The target is an SH3b domain-containing protein from Streptosporangiaceae.

Target sequence: MRLSSKTVGALALGGALAASLLSAPAASAAALPGCPAPRTANVDDGTGVMRGSFNLKTAPYAACGNVAKLHRGQVLYFHCWTRNRYGKHWVFARVKGTGTYGWMSLDNLTSIKNSRLTFCPGEDHRRG

Starting nanobody sequence, numbered sequentially: QVQLQESGGGLVQPGGSLRLSCAASGFTGGILLSSWVRQAPGEGREWVSFIYGSDGSTYYADSVKGRFTIARDNVKNTLYLLMDSLKSDDTAVYYCAKEAPVGDDGLRLYWGQGTQVTVSS

Structure prediction before any mutation:
Amino acid sequence: MRLSSKTVGALALGGALAASLLSAPAASAAALPGCPAPRTANVDDGTGVMRGSFNLKTAPYAACGNVAKLHRGQVLYFHCWTRNRYGKHWVFARVKGTGTYGWMSLDNLTSIKNSRLTFCPGEDHRRG
Amino acid sequence: QVQLQESGGGLVQPGGSLRLSCAASGFTGGILLSSWVRQAPGEGREWVSFIYGSDGSTYYADSVKGRFTIARDNVKNTLYLLMDSLKSDDTAVYYCAKEAPVGDDGLRLYWGQGTQVTVSS
Repeated sequence: MRLSSKTVGALALGGALAASLLSAPAASAAALPGCPAPRTANVDDGTGVMRGSFNLKTAPYAACGNVAKLHRGQVLYFHCWTRNRYGKHWVFARVKGTGTYGWMSLDNLTSIKNSRLTFCPGEDHRRG
Repeated sequence: QVQLQESGGGLVQPGGSLRLSCAASGFTGGILLSSWVRQAPGEGREWVSFIYGSDGSTYYADSVKGRFTIARDNVKNTLYLLMDSLKSDDTAVYYCAKEAPVGDDGLRLYWGQGTQVTVSS
């Protein structure tokens, strides 16, 4: 997200009453990572359960697009894992009972079973 | 050669406590993730807890949150799982697993041999 200041007020030309109004500098909005996603493959036999309501994502980043809103108790069948640019584990998975696929953060999952954290074949998570 | 060896399991009554240890050696790069995974009889493996090497942030499965604590001693290269308020559902073999780089090519998850925890009256 980029935080930018709107133009503050019309400049008062020569008003002796006007003190310079400096807004506090906007804290630089952290540049959001791009939305790269590795190639995927169904190579992890694990499952996990949604611990709350979170969006399934188009890429392994919270700021990226949404595929579907998931709710506590929904089961995900894992396909493969990646570490995103921030070093956090995300899994590409299918929602049980649907044909819907997407990325979910490890932090949003519980009851994680039978996963060996098998990585996706894509290249993005392997940059050193 | 990477080695992980768990210890500290045993037989304990419900409500009791145990501390598991995982001694690590042979890692040549930084450890990215250290974890405890358990497998109950007839069940698949369940991820219990992990701690990130980079910032020390932790994860706990909901079934153990508030009762189990993961901790590490980087001087001794030892990972701990402090287990309190044990229940029969905690009966399982507990494995230490650690994720670390393998050369320039990628990441590997290393596993220990496991230690048995039995919670029974």

All structures and outcomes described here are computed predictions, and none has been measured.

The first candidate carries E99L in CDR3, where E99 forms a salt bridge with target R83, hydrogen bonds to H89 and rests against F119. With E99L introduced, predicted affinity rises, and this design becomes the baseline. L99 packs against target H89 and F119, while binder Y52 exchanges its hydrogen bonding with H89 for a bond to target D107. A nonpolar side chain probably suits these rings well enough to outweigh the lost salt bridge.

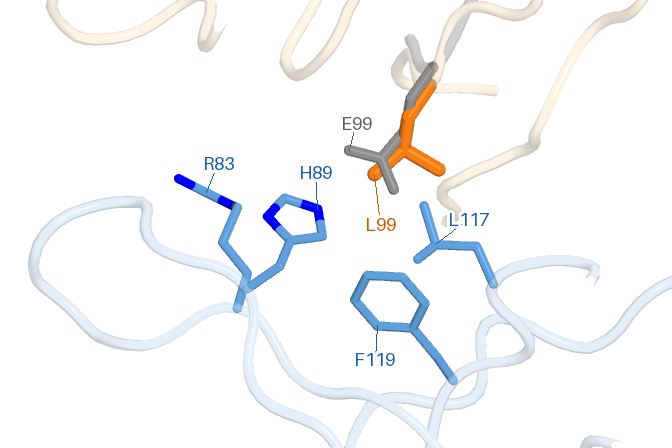
E99L beside target R83, H89 and F119, with the old side chain gray, the new one orange and target residues blue. Throughout, dashed lines are the polar contacts of just the one model drawn; some don't hold up in repeat predictions, and the text doesn't count them.

The next substitution is L107F, at a CDR3 leucine that touches target F119 and H125. The predicted outcome for binding is essentially no change, and the baseline stays. F107 touches only F119, and binder L99 loses contact with target H89, so the larger ring appears to add nothing.

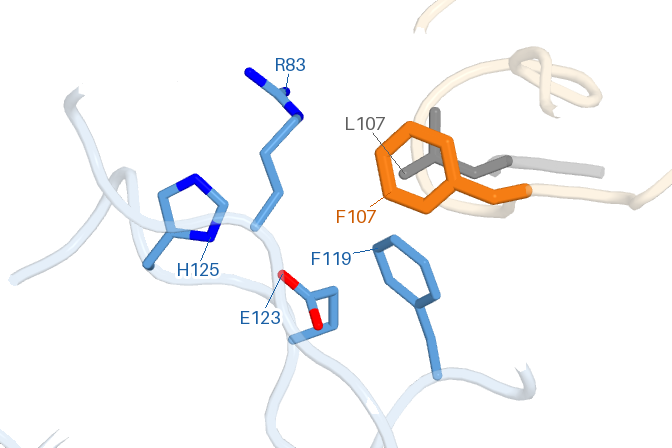
L107F near target R83, F119 and H125.

L109F replaces a CDR3 leucine lying against target R116 and L117. This variant is predicted to bind worse and is set aside. F109 keeps L117 but loses R116, and binder L99 again parts from target H89, although binder E46 gains contact with K113. The rigid ring may fit this surface less well than leucine.

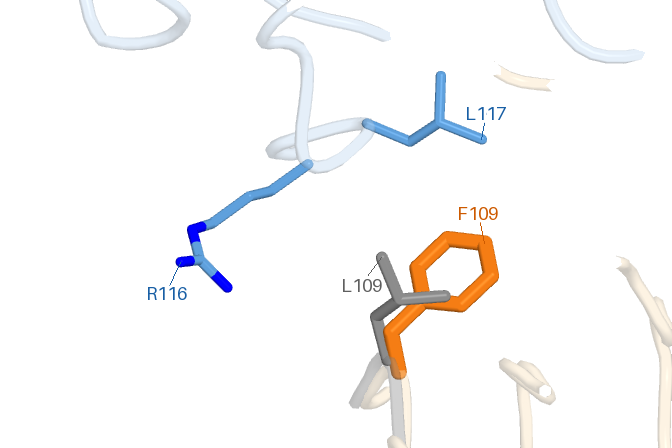
L109F beside target R116 and L117.

Another candidate combines L99S and L109Y, replacing the leucine at target H89 and F119 and the one at R116 and L117. It shows greatly reduced predicted binding and is dropped. No reliable placement on the target emerges. Losing nonpolar packing at both sites is a plausible cause, but the effects of the two substitutions cannot be separated.

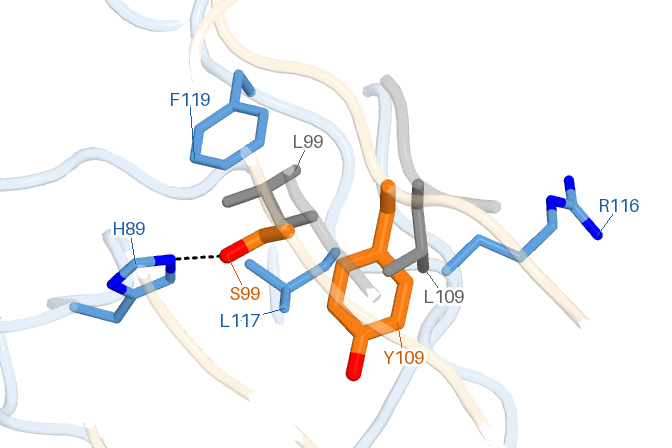
L99S and L109Y with target H89, R116, L117 and F119.

Y59L and L109I are then made together. In CDR2, Y59 touches target R51 and the target's own L109, hydrogen bonding to the latter's backbone, while binder L109 lies against target R116 and L117. With both introduced, modelled affinity rises, and the pair joins E99L in the baseline. L59 settles against target L106 and D107, binder F50 gains contact with target I112, and I109 retains only L117. Closer nonpolar packing around CDR2 may be responsible, though this candidate alone cannot assign the credit.

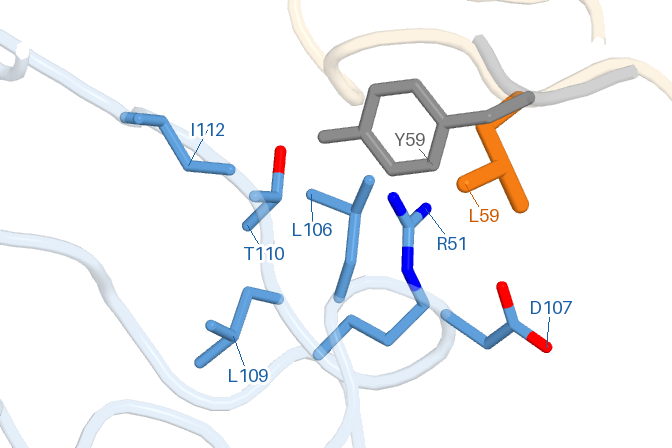
Y59L among target R51, L106, D107, L109 and I112.

L107F is tested on this baseline too, where L107 still touches target F119 and H125. The computed outcome is again little change in binding, and leucine stays. F107 contacts only F119, which suggests that extra bulk is of no use in either background.

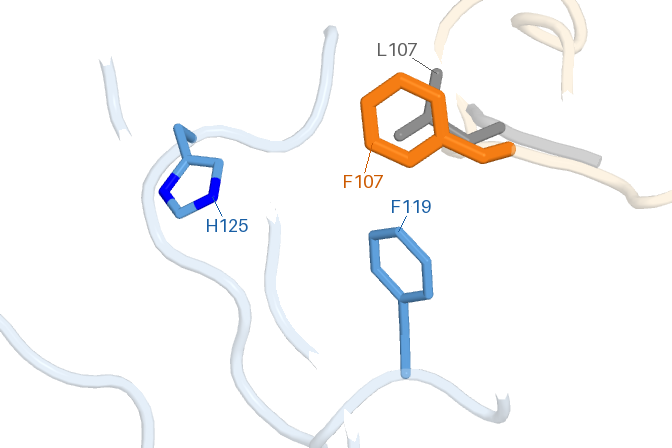
L107F beside target F119 and H125.

I109L restores the original residue where isoleucine touches target L117. The variant is predicted to bind better and becomes the baseline. L109 now leans on target R116 in place of L117, and binder D105 gains a backbone hydrogen bond with target R126. Leucine branches farther from the backbone than isoleucine and may let CDR3 sit more favorably. Because this design differs from the first candidate only by Y59L, it also isolates that substitution as beneficial.

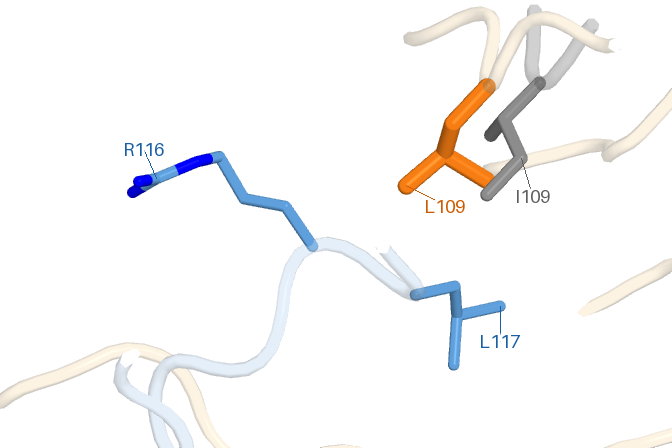
I109L beside target R116 and L117.

L109D puts a carboxylate in place of the leucine touching target R116. The variant shows sharply reduced binding in the prediction and is discarded. Its position on the target is uncertain, so no new contacts can be assigned. Although aspartate could in principle pair with arginine, the site seems to favor nonpolar contact, perhaps along the arginine's carbon chain.

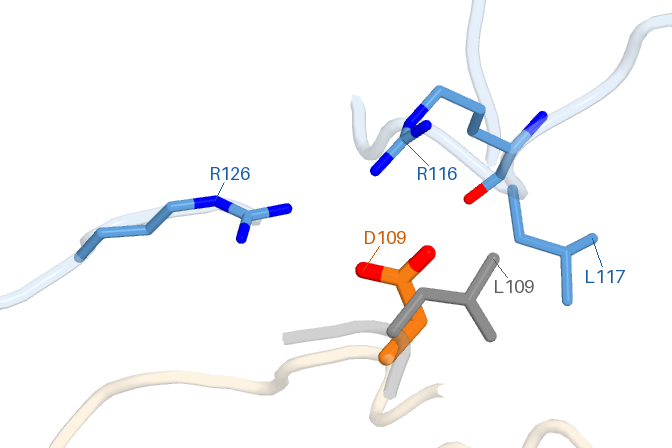
L109D with target R116, L117 and R126.

F50N replaces the CDR2 ring that lies against target L106 and I112. With F50N introduced, expected affinity falls steeply, and F50 is kept. The variant has no dependable binding arrangement. A small polar amide probably cannot cover these hydrophobic side chains.

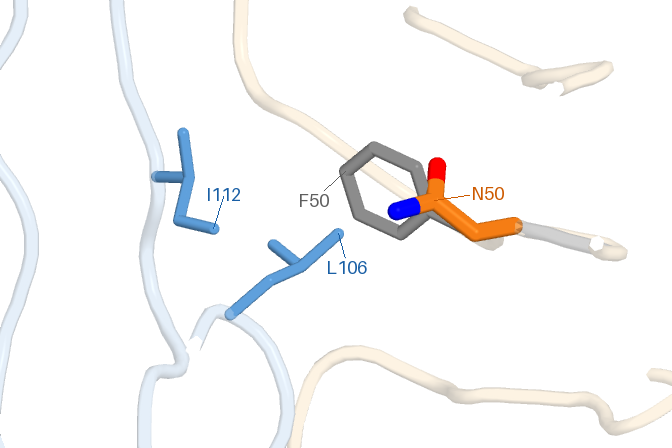
F50N, laid onto the baseline's pose, beside target L106 and I112.

D105E lengthens a CDR3 residue that packs against target H125 and R126 and pairs with both through backbone hydrogen bonds. The predicted outcome is no appreciable change in binding, so the baseline stands. E105 only grazes R126, but neighboring binder D104 gains a backbone hydrogen bond to that residue, which may compensate.

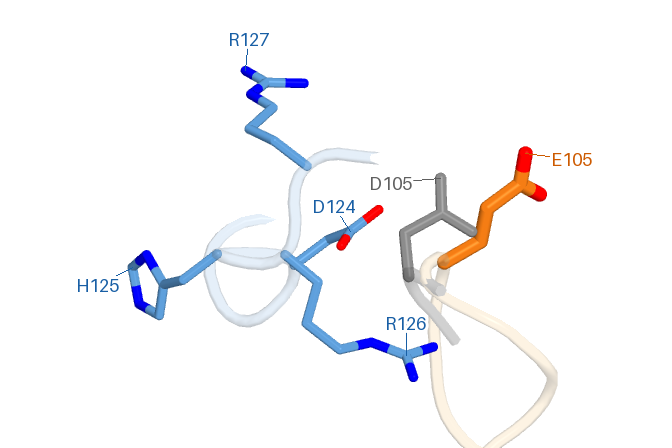
D105E alongside target D124, H125, R126 and R127.

In CDR1, L32Q replaces a leucine in contact with target R83. The variant is predicted to bind about as well and is not adopted. Q32 still meets R83, binder L33 gains contact with target L106, and binder D105 loses its hold on target R126. The contact with R83 apparently tolerates a polar side chain.

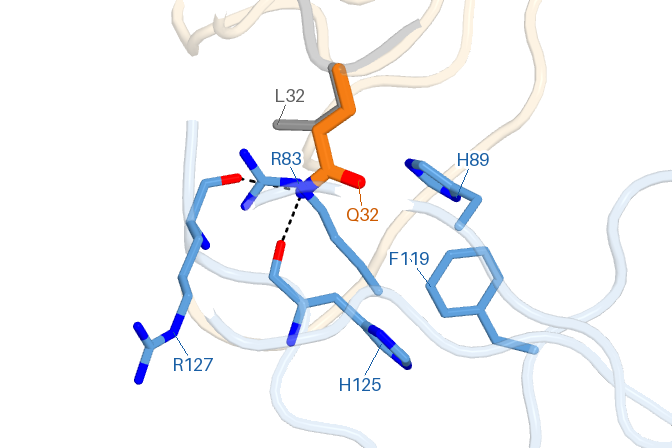
L32Q near target R83, H89 and F119, with the old binder laid onto the new pose.

L107A shortens a side chain that rests on target F119. The variant shows largely unchanged predicted binding, and the baseline remains. Alanine still reaches F119, although the backbone bond between binder D105 and target R126 is lost. Taken with L107F, this suggests that size matters little at binder position 107.

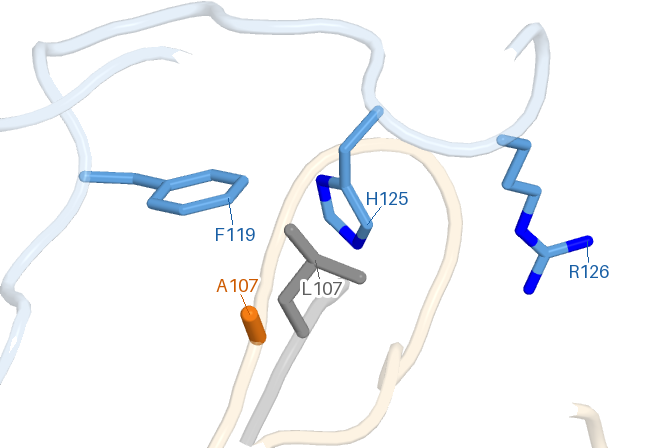
L107A near target F119, H125 and R126.

F50I places a branched hydrophobic residue where phenylalanine spans target L106 and I112. With F50I introduced, computed affinity drops markedly, and the substitution is rejected. I50 reaches L106 but not I112. Binder W47 also loses its packing against target S115, and D105 lets go of target R126 while gaining a backbone hydrogen bond to H125. Since both asparagine and isoleucine fare badly, the reach and flat shape of the ring probably matter beyond its hydrophobicity.

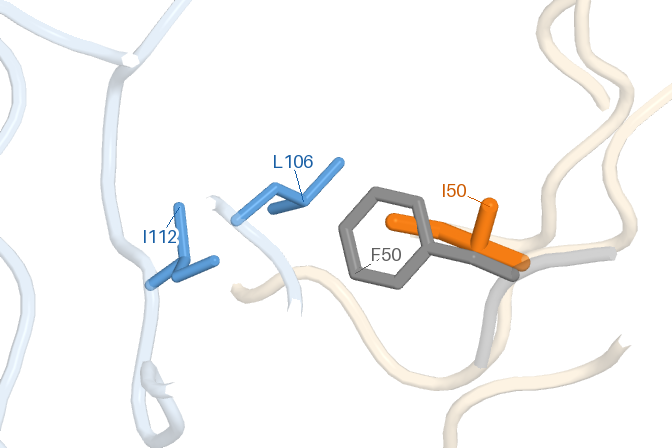
F50I beside target L106 and I112.

A double substitution follows, L59Y with L107A, replacing the leucine on target L106 and D107 and the one on F119. The predicted outcome is a large decline in binding, and neither is kept. Y59 returns to target L109 and its backbone, and A107 still touches F119, but binder F50 loses target I112 and D105 loses target R126. L107A alone is roughly neutral, so L59Y is the likelier cause, perhaps because tyrosine disturbs the packing of F50. A combined effect remains possible.

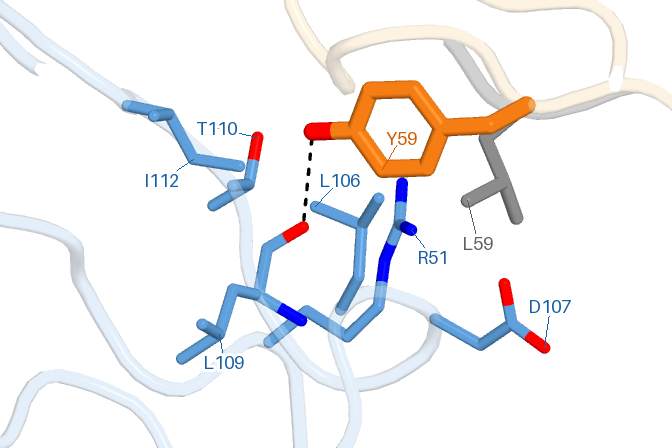
L59Y among target R51, L106, D107, L109 and I112.

L32T puts a small polar residue in place of the leucine touching target R83. This variant is expected to bind about as well as the baseline, which is retained. T32 keeps the R83 contact, and as with glutamine, binder L33 gains target L106 while D105 loses target R126. Position 32 again appears tolerant.

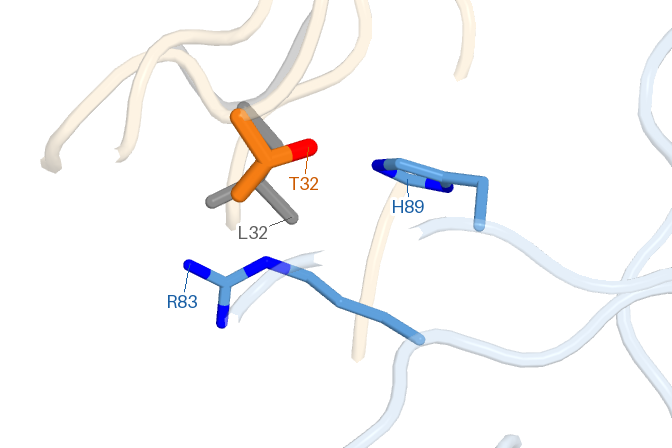
L32T beside target R83 and H89.

The best design carries Y59L and E99L and is predicted to bind far better than the starting nanobody, with a confidently modelled interface.

Final sequence: QVQLQESGGGLVQPGGSLRLSCAASGFTGGILLSSWVRQAPGEGREWVSFIYGSDGSTLYADSVKGRFTIARDNVKNTLYLLMDSLKSDDTAVYYCAKLAPVGDDGLRLYWGQGTQVTVSS

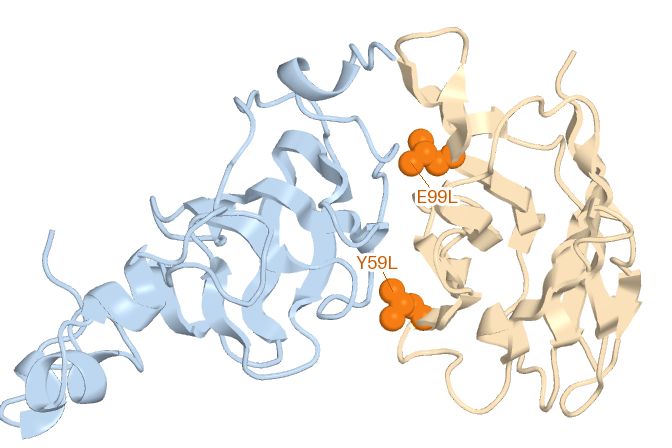
The final complex, with the target pale blue, the binder pale orange and the side chains from Y59L and E99L as orange spheres.

The predictions favor a binder with well-fitted nonpolar side chains at a few sites: phenylalanine at 50 across target L106 and I112, leucine at 59 against target L106 and D107, leucine at 99 on target F119, and leucine at 109 along target R116. Other contacts surround these but are untested by substitution. Binder R45 and W47 pair with the target backbone at N114 and I112, and Y52 lies against target K88, H89 and L106 while hydrogen bonding to D107. Binder D55 forms a salt bridge with target K88, as D62 does with R51 and R72.

Binder positions 32, 105 and 107 accept the single substitutions tried, without gain. The predictions argue against replacing the ring at 50 with a smaller residue, returning to tyrosine at 59 or glutamate at 99, and placing an aromatic, beta-branched or acidic residue at 109. At 59 and 99, they prefer leucine's packing even at the cost of a hydrogen bond or salt bridge.